Minibinder design against a gammaproteobacterial anti-anti-sigma factor

The binder covered a mostly helical surface on an anti-anti-sigma factor from Gammaproteobacteria, where nonpolar side chains lay among polar and charged ones. Every structure and binding effect described here was a model's prediction, a reasonable guess at best, and none was measured.

Target sequence: MSTSNAQYAVHDGSYVIKLSGNVRMTLCAELDSFVETMLGDAEFSGVLLDLTHATAVDSTTLGLFAKIALGCAEKGQEKPLMACSAEDVLLMVKSMGLGRHFVIIGAMPDGDERFDASDLRNLPQIDSSQQEVCRRVLEAHQILIKLDENNQHVFRDVVALLEKEQQMGKGLS

Starting binder, 80 residues: DDDDDDDDDEDEEKMAREMQGIIEKIKESGSFAEVLDLIKEEISKLKGQFSRLQLIDMYIQLIDYVVRNNPDILEERLNR

The binder's third helix made most of the starting contacts, reaching target R24 and M25, D58 and S59, M92 and M96, Q130 to H141, and F155 to E165. Each step introduced mutations into the reference, meaning the best binder so far, and was compared with it. Because the mutations came in groups, explanations involving any single one are inferences.

Step 1. The binder was altered by F32Y, L36M and I60W, and its predicted grip on the target stayed about the same. Binder I60 had rested against target D58 and H141. The larger tryptophan left H141 and reached target S59, L62, M92, M96 and F155, while Y32 and M36 only grazed target H153 and V154. The binder settled differently and lost contacts with target R24, M25 and F155 at other positions, which may have cancelled any gain. The starting binder remained the reference.

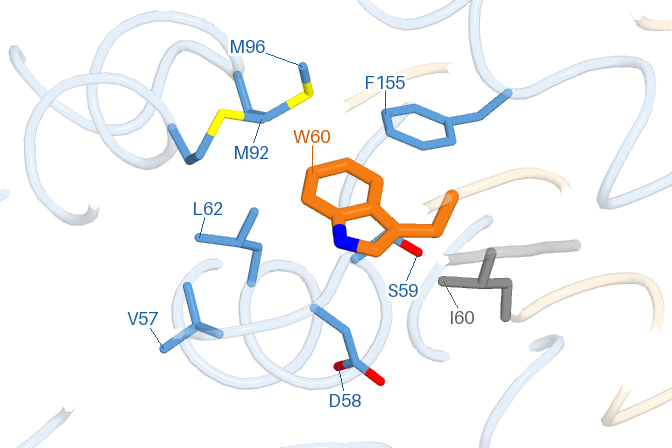
Binder I60W with target D58, S59, L62, M92, M96 and F155, showing the old side chain in gray, the new one in orange and target residues in blue. Throughout, dashed lines are the polar contacts of just the one model drawn; the description keeps to bonds found in a majority of the models.

Step 2. Introducing F32Y, K47E and R68L gave an improvement in predicted binding. Binder R68 had lain against target M92, and leucine touched both L91 and M92, plausibly suiting this greasy patch better than a charged side chain. Y32 only skimmed target H153 and V154, and position 47 was off the interface before and after. Elsewhere, binder I56 gained contact with target E165 and I63 with target V158. All three mutations were carried forward in the new reference.

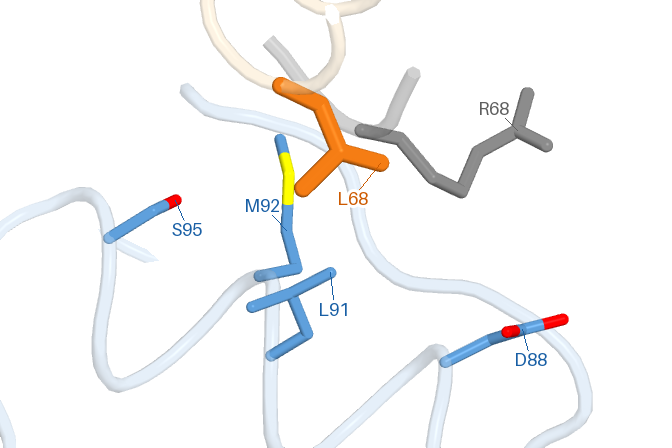
Binder R68L with target D88, L91, M92 and S95.

Step 3. Relative to the reference, Y59L, I60Q and L78H greatly weakened the predicted association. Binder Y59 had spanned target V158 and L161, but leucine reached only V158. Q60 gave up isoleucine's contact with target V158 and hydrogen-bonded to target S59 and T60, while H78 just brushed target N150. The binder moved, and its new polar bonds apparently did not repay the lost nonpolar contact. The mutations were dropped.

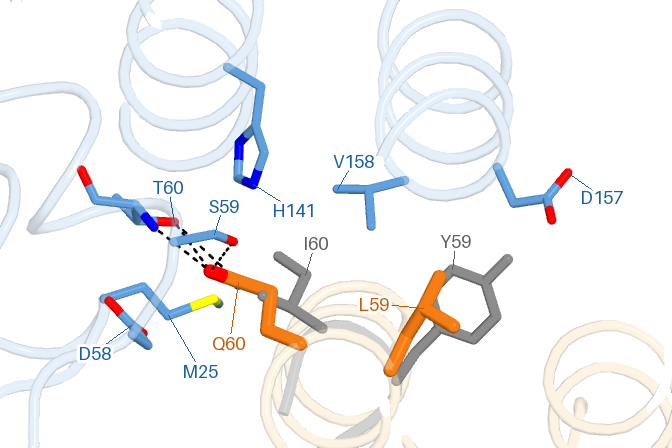
Binder I60Q and Y59L with target S59, T60, H141 and V158.

Step 4. With D9E, M19I and L74V introduced, binding was expected to stay about the same. Binder position 9 went from resting on target M1 to grazing it, position 19 stayed clear of the target, and V74 made slight contact with target L91. These conservative changes lay outside the core of the interface, which probably explained their lack of effect. The reference was unchanged.

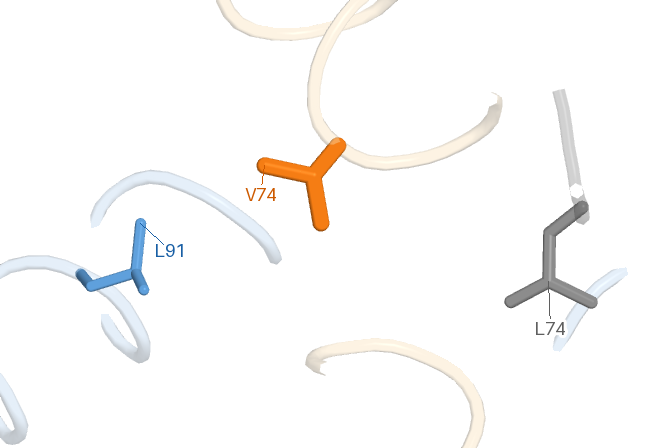
Binder L74V beside target L91, with the old binder superimposed on the new pose.

Step 5. In comparison to the reference, the binder carrying L36M, R52A and I56E showed a large loss of predicted affinity. Binder R52 had touched target Q130 and formed a salt bridge with target E165, and alanine did neither. E56 lost isoleucine's contact with target M25 and put a negative charge near E165, so an attraction was probably replaced by a repulsion. Position 36 remained marginal. None of the three was kept.

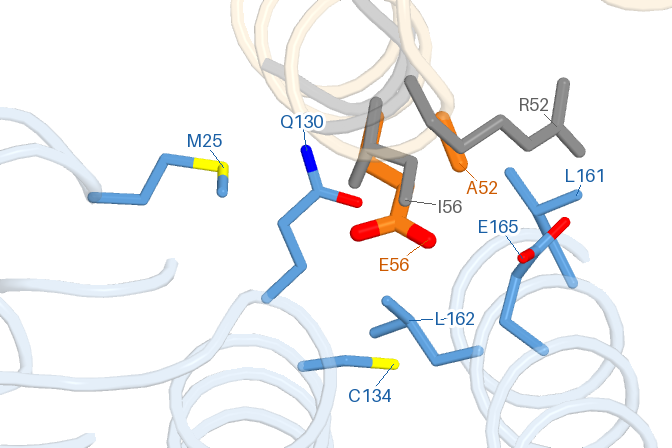
Binder I56E and R52A with target M25, Q130, L161, L162 and E165.

Step 6. The mutations D7L, I60K and D64Y loosened the binder's modelled grip considerably. Binder D64 had hydrogen-bonded to target S59, including its backbone, whereas tyrosine kept only the contact with target M92. K60 gained a salt bridge with target D58 and a hydrogen bond to target T60 but left target V158. As in step 3, polar bonds at position 60 seemed a poor exchange, although the change at 64 could equally have been responsible. L7 stayed off the target, and the set was discarded.

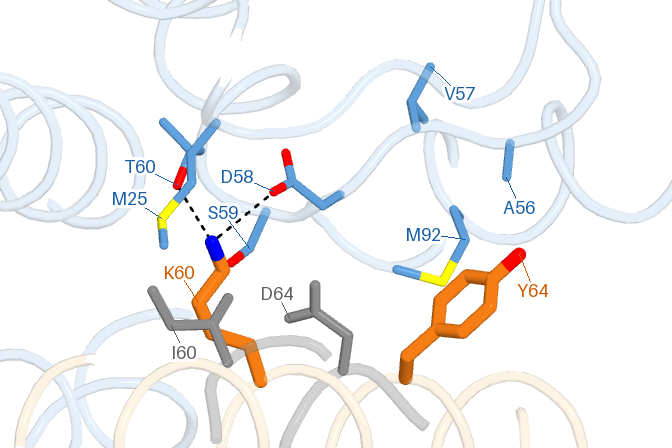
Binder I60K and D64Y with target D58, S59, T60 and M92.

Step 7. Introducing Y32R, L53G and Y59D brought a steep decline in predicted binding. Glycine removed the side chain that had leaned on target Q130 and V133, and it also tends to destabilize helices. D59 still touched target V158 and L161, but offered these nonpolar residues a charge in place of an aromatic ring. R32 lost tyrosine's faint contacts, and the binder repositioned, breaking the salt bridges from its E12 to target R24 and its K40 to target D157. The reference stood.

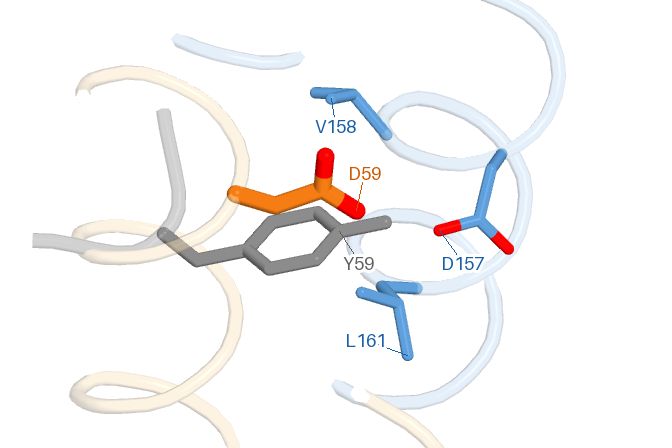
Binder Y59D with target D157, V158 and L161.

Step 8. Relative to the reference, D8P, Y59A and V66T weakened the computed association. Alanine at binder position 59 was too short to reach target V158 or L161, and the neighbouring I60 also lost V158. Position 8 gave up only a glancing contact with target M1, and position 66 had none to lose. The missing ring was thus the likeliest cause, consistent with steps 3 and 7. These mutations were not retained.

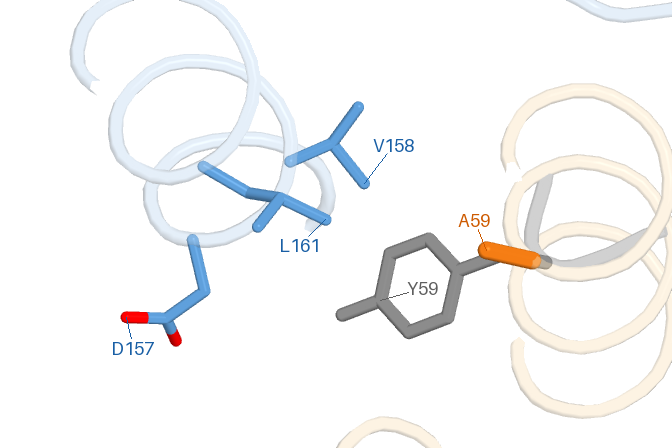
Binder Y59A with target D157, V158 and L161.

Step 9. Once D7I, D57W and D64L were introduced, binding was predicted to weaken sharply. W57 lay against target R24 and M25 but could not reproduce the aspartate's salt bridge with R24. L64 still touched target S59 and M92, without the hydrogen bonds to S59, and I7 merely grazed R24. Both aspartates at the interface seemed to supply polar bonds that nonpolar bulk could not replace. The reference stayed as it was.

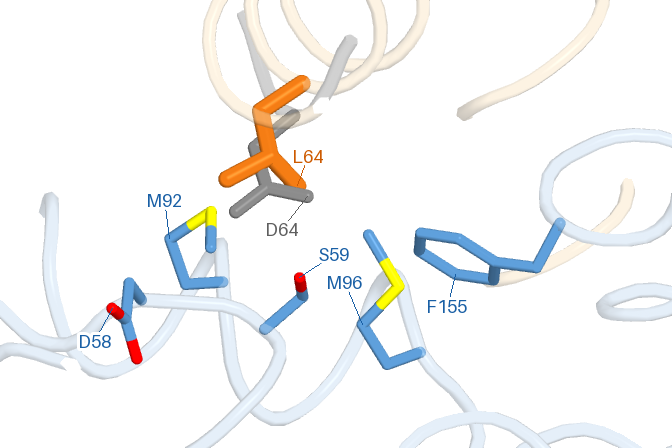
Binder D64L with target D58, S59, M92, M96 and F155.

Step 10. Compared with the reference, the binder carrying L53I, I56L and D57M showed much lower predicted affinity. I53 kept target Q130 but lost V133, and L56 traded target M25 for L161, suggesting that side-chain shape mattered even between isomers. M57 retained contact with M25 but had no charge to pair with target R24. Binder E12 and Q61 also lost their hold on R24. The set was dropped.

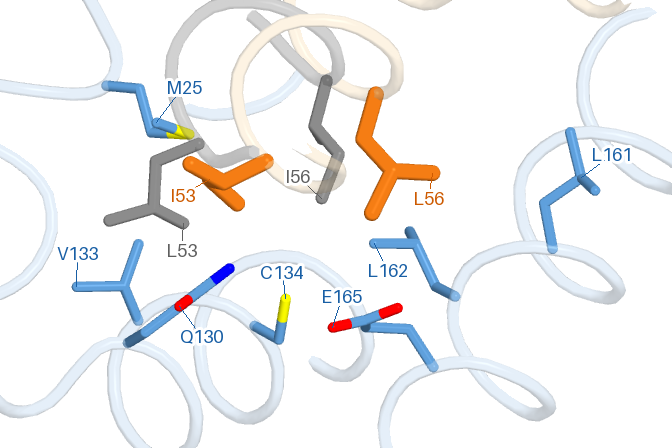
Binder I56L and L53I with target M25, Q130, V133, L161, L162 and E165.

Step 11. The binder was altered by D9Y, D57V and Q61D, and its predicted grip became far looser. V57 touched target M25 but forfeited the salt bridge with target R24. D61 formed its own bridge to R24, while that of binder E12 disappeared, and Y9 left target M1. Moving the acid one helical turn along therefore did not appear to substitute for D57. Nothing was carried forward.

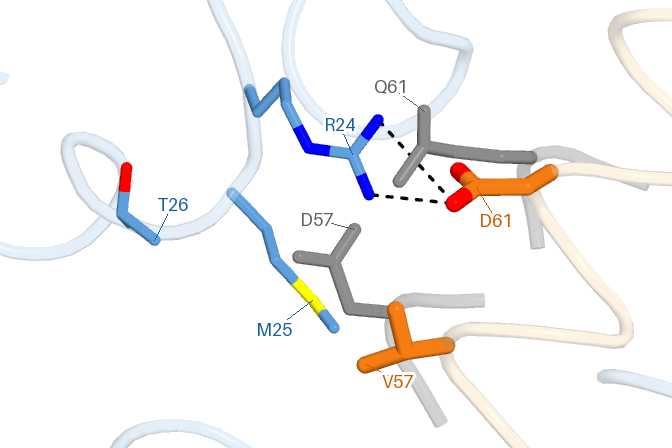
Binder D57V and Q61D with target R24, M25 and T26.

Step 12. Introducing E12Y, R52P and L53R produced a large decline in modelled binding. Y12 lost the salt bridge with target R24. P52 still touched target E165 but could not pair with its charge, and proline may also have distorted the helix. R53 kept leucine's contacts and added target M25, though this placed a charge against nonpolar side chains, and binder I56 lost M25 and E165. The reference was retained.

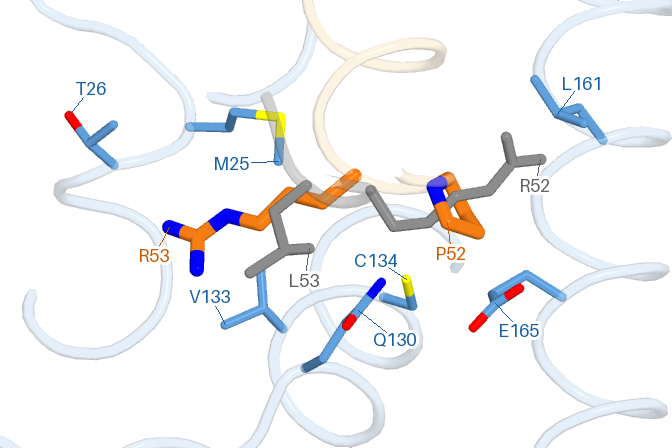
Binder L53R and R52P with target M25, Q130, V133 and E165.

Step 13. Relative to the reference, D9E, I63V and L78I did not appreciably alter the predicted association. Valine at binder position 63 kept isoleucine's contacts with target F155 and V158, so this site seemed to tolerate a slightly smaller branched side chain. E9 lost touch with target M1, and position 78 remained away from the target. The reference did not change.

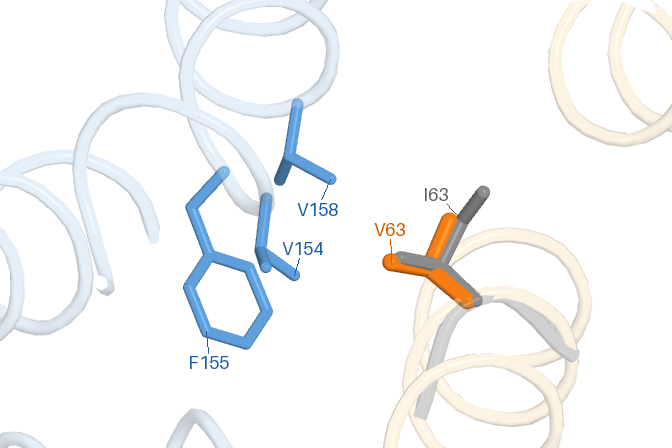
Binder I63V with target V154, F155 and V158.

Step 14. With D8E, L53A and I63F in the binder, binding was expected to weaken. A53 kept target Q130 but no longer reached V133. F63 exchanged target F155 for V154, and binder I60 lost target V158, suggesting that the ring fitted less well than isoleucine or valine. E8 gave up only a slight contact with target M1. The mutations were set aside.

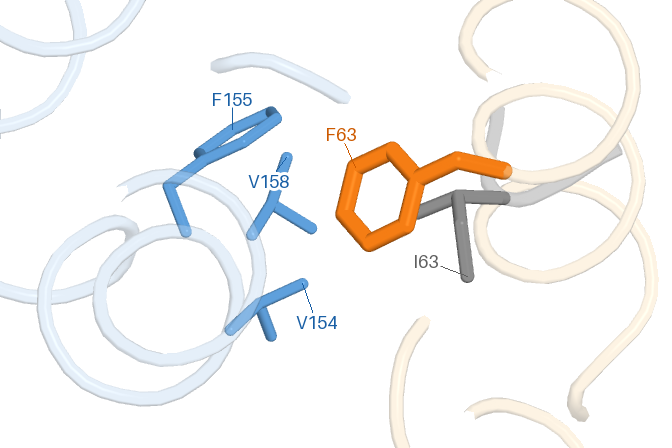
Binder I63F with target V154, F155 and V158.

Step 15. In comparison to the reference, the binder carrying A33D, Y65W and N70R showed a gain in predicted affinity. None of these positions held a lasting contact with the target before or after, so their own contacts did not explain the result. Elsewhere, binder Y32 gained a hydrogen bond to the backbone of target V154, L74 met the same valine, and L36 settled against target D157. The mutations may have subtly adjusted how the binder's helices sat. All three passed into the new reference.

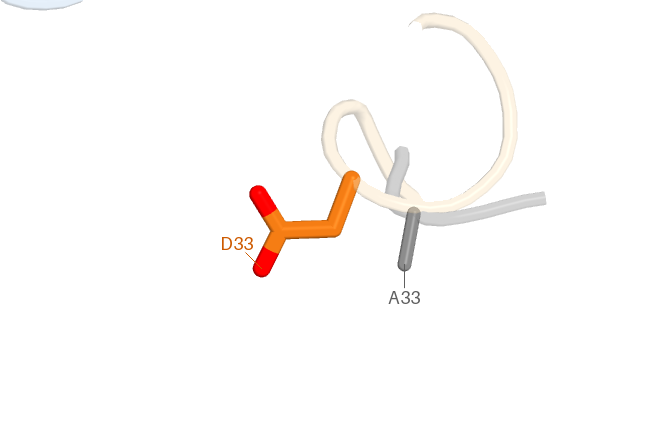
Binder A33D, with no target residue near enough to be drawn.

Step 16. The mutations R52E, I56V and Q61E markedly loosened the binder's computed grip. E52 turned the salt bridge with target E165 into a probable repulsion, and the shorter V56 kept target L162 but lost M25 and E165. E61 formed a salt bridge with target R24 while binder E12 lost its own, as in step 11. The binder also shifted, and Y32 lost its hydrogen bond to target V154. The set was discarded.

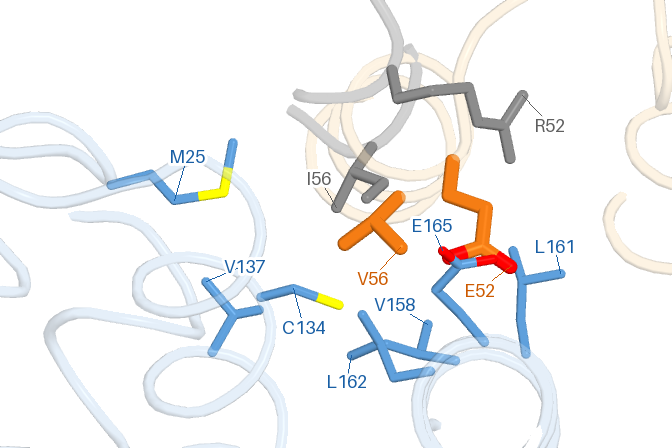
Binder I56V and R52E with target M25, V158, L161, L162 and E165.

The best design was the one from step 15, carrying F32Y, A33D, K47E, Y65W, R68L and N70R. It was predicted to bind far better than the starting binder, and its interface was modelled with confidence.

Final binder: DDDDDDDDDEDEEKMAREMQGIIEKIKESGSYDEVLDLIKEEISKLEGQFSRLQLIDMYIQLIDWVVLNRPDILEERLNR

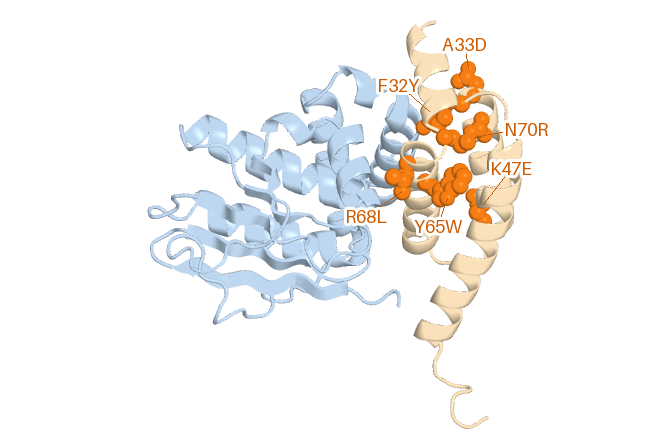
The whole final complex, with the target in pale blue, the binder in pale orange and side chains that differ from the start as orange spheres.

Overall, the predictions favored a binder whose third helix carried the interface with closely fitted nonpolar side chains. These were L53 against target V133, I56 against target M25 and L162, an aromatic Y59 across target V158 and L161, and isoleucine or valine at 63 against target F155 and V158. Position 60 appeared to need a nonpolar residue, with isoleucine retained and tryptophan tolerated. The favored polar anchors were binder R52 paired with target E165, D57 and E12 paired with target R24, and D64 hydrogen-bonded to target S59. At the edges, the best design had L68 against target L91 and Y32 bonded to the backbone of target V154, though neither was tested alone.

The predictions disfavored sets that put an acid near target E165, removed the acid at binder position 57 or 64, shrank or charged positions 53, 56 or 59, made 60 polar, enlarged 63, or placed glycine or proline in the third helix. A new salt bridge or hydrogen bond did not offset the predicted losses when the established nonpolar contacts and anchors were given up.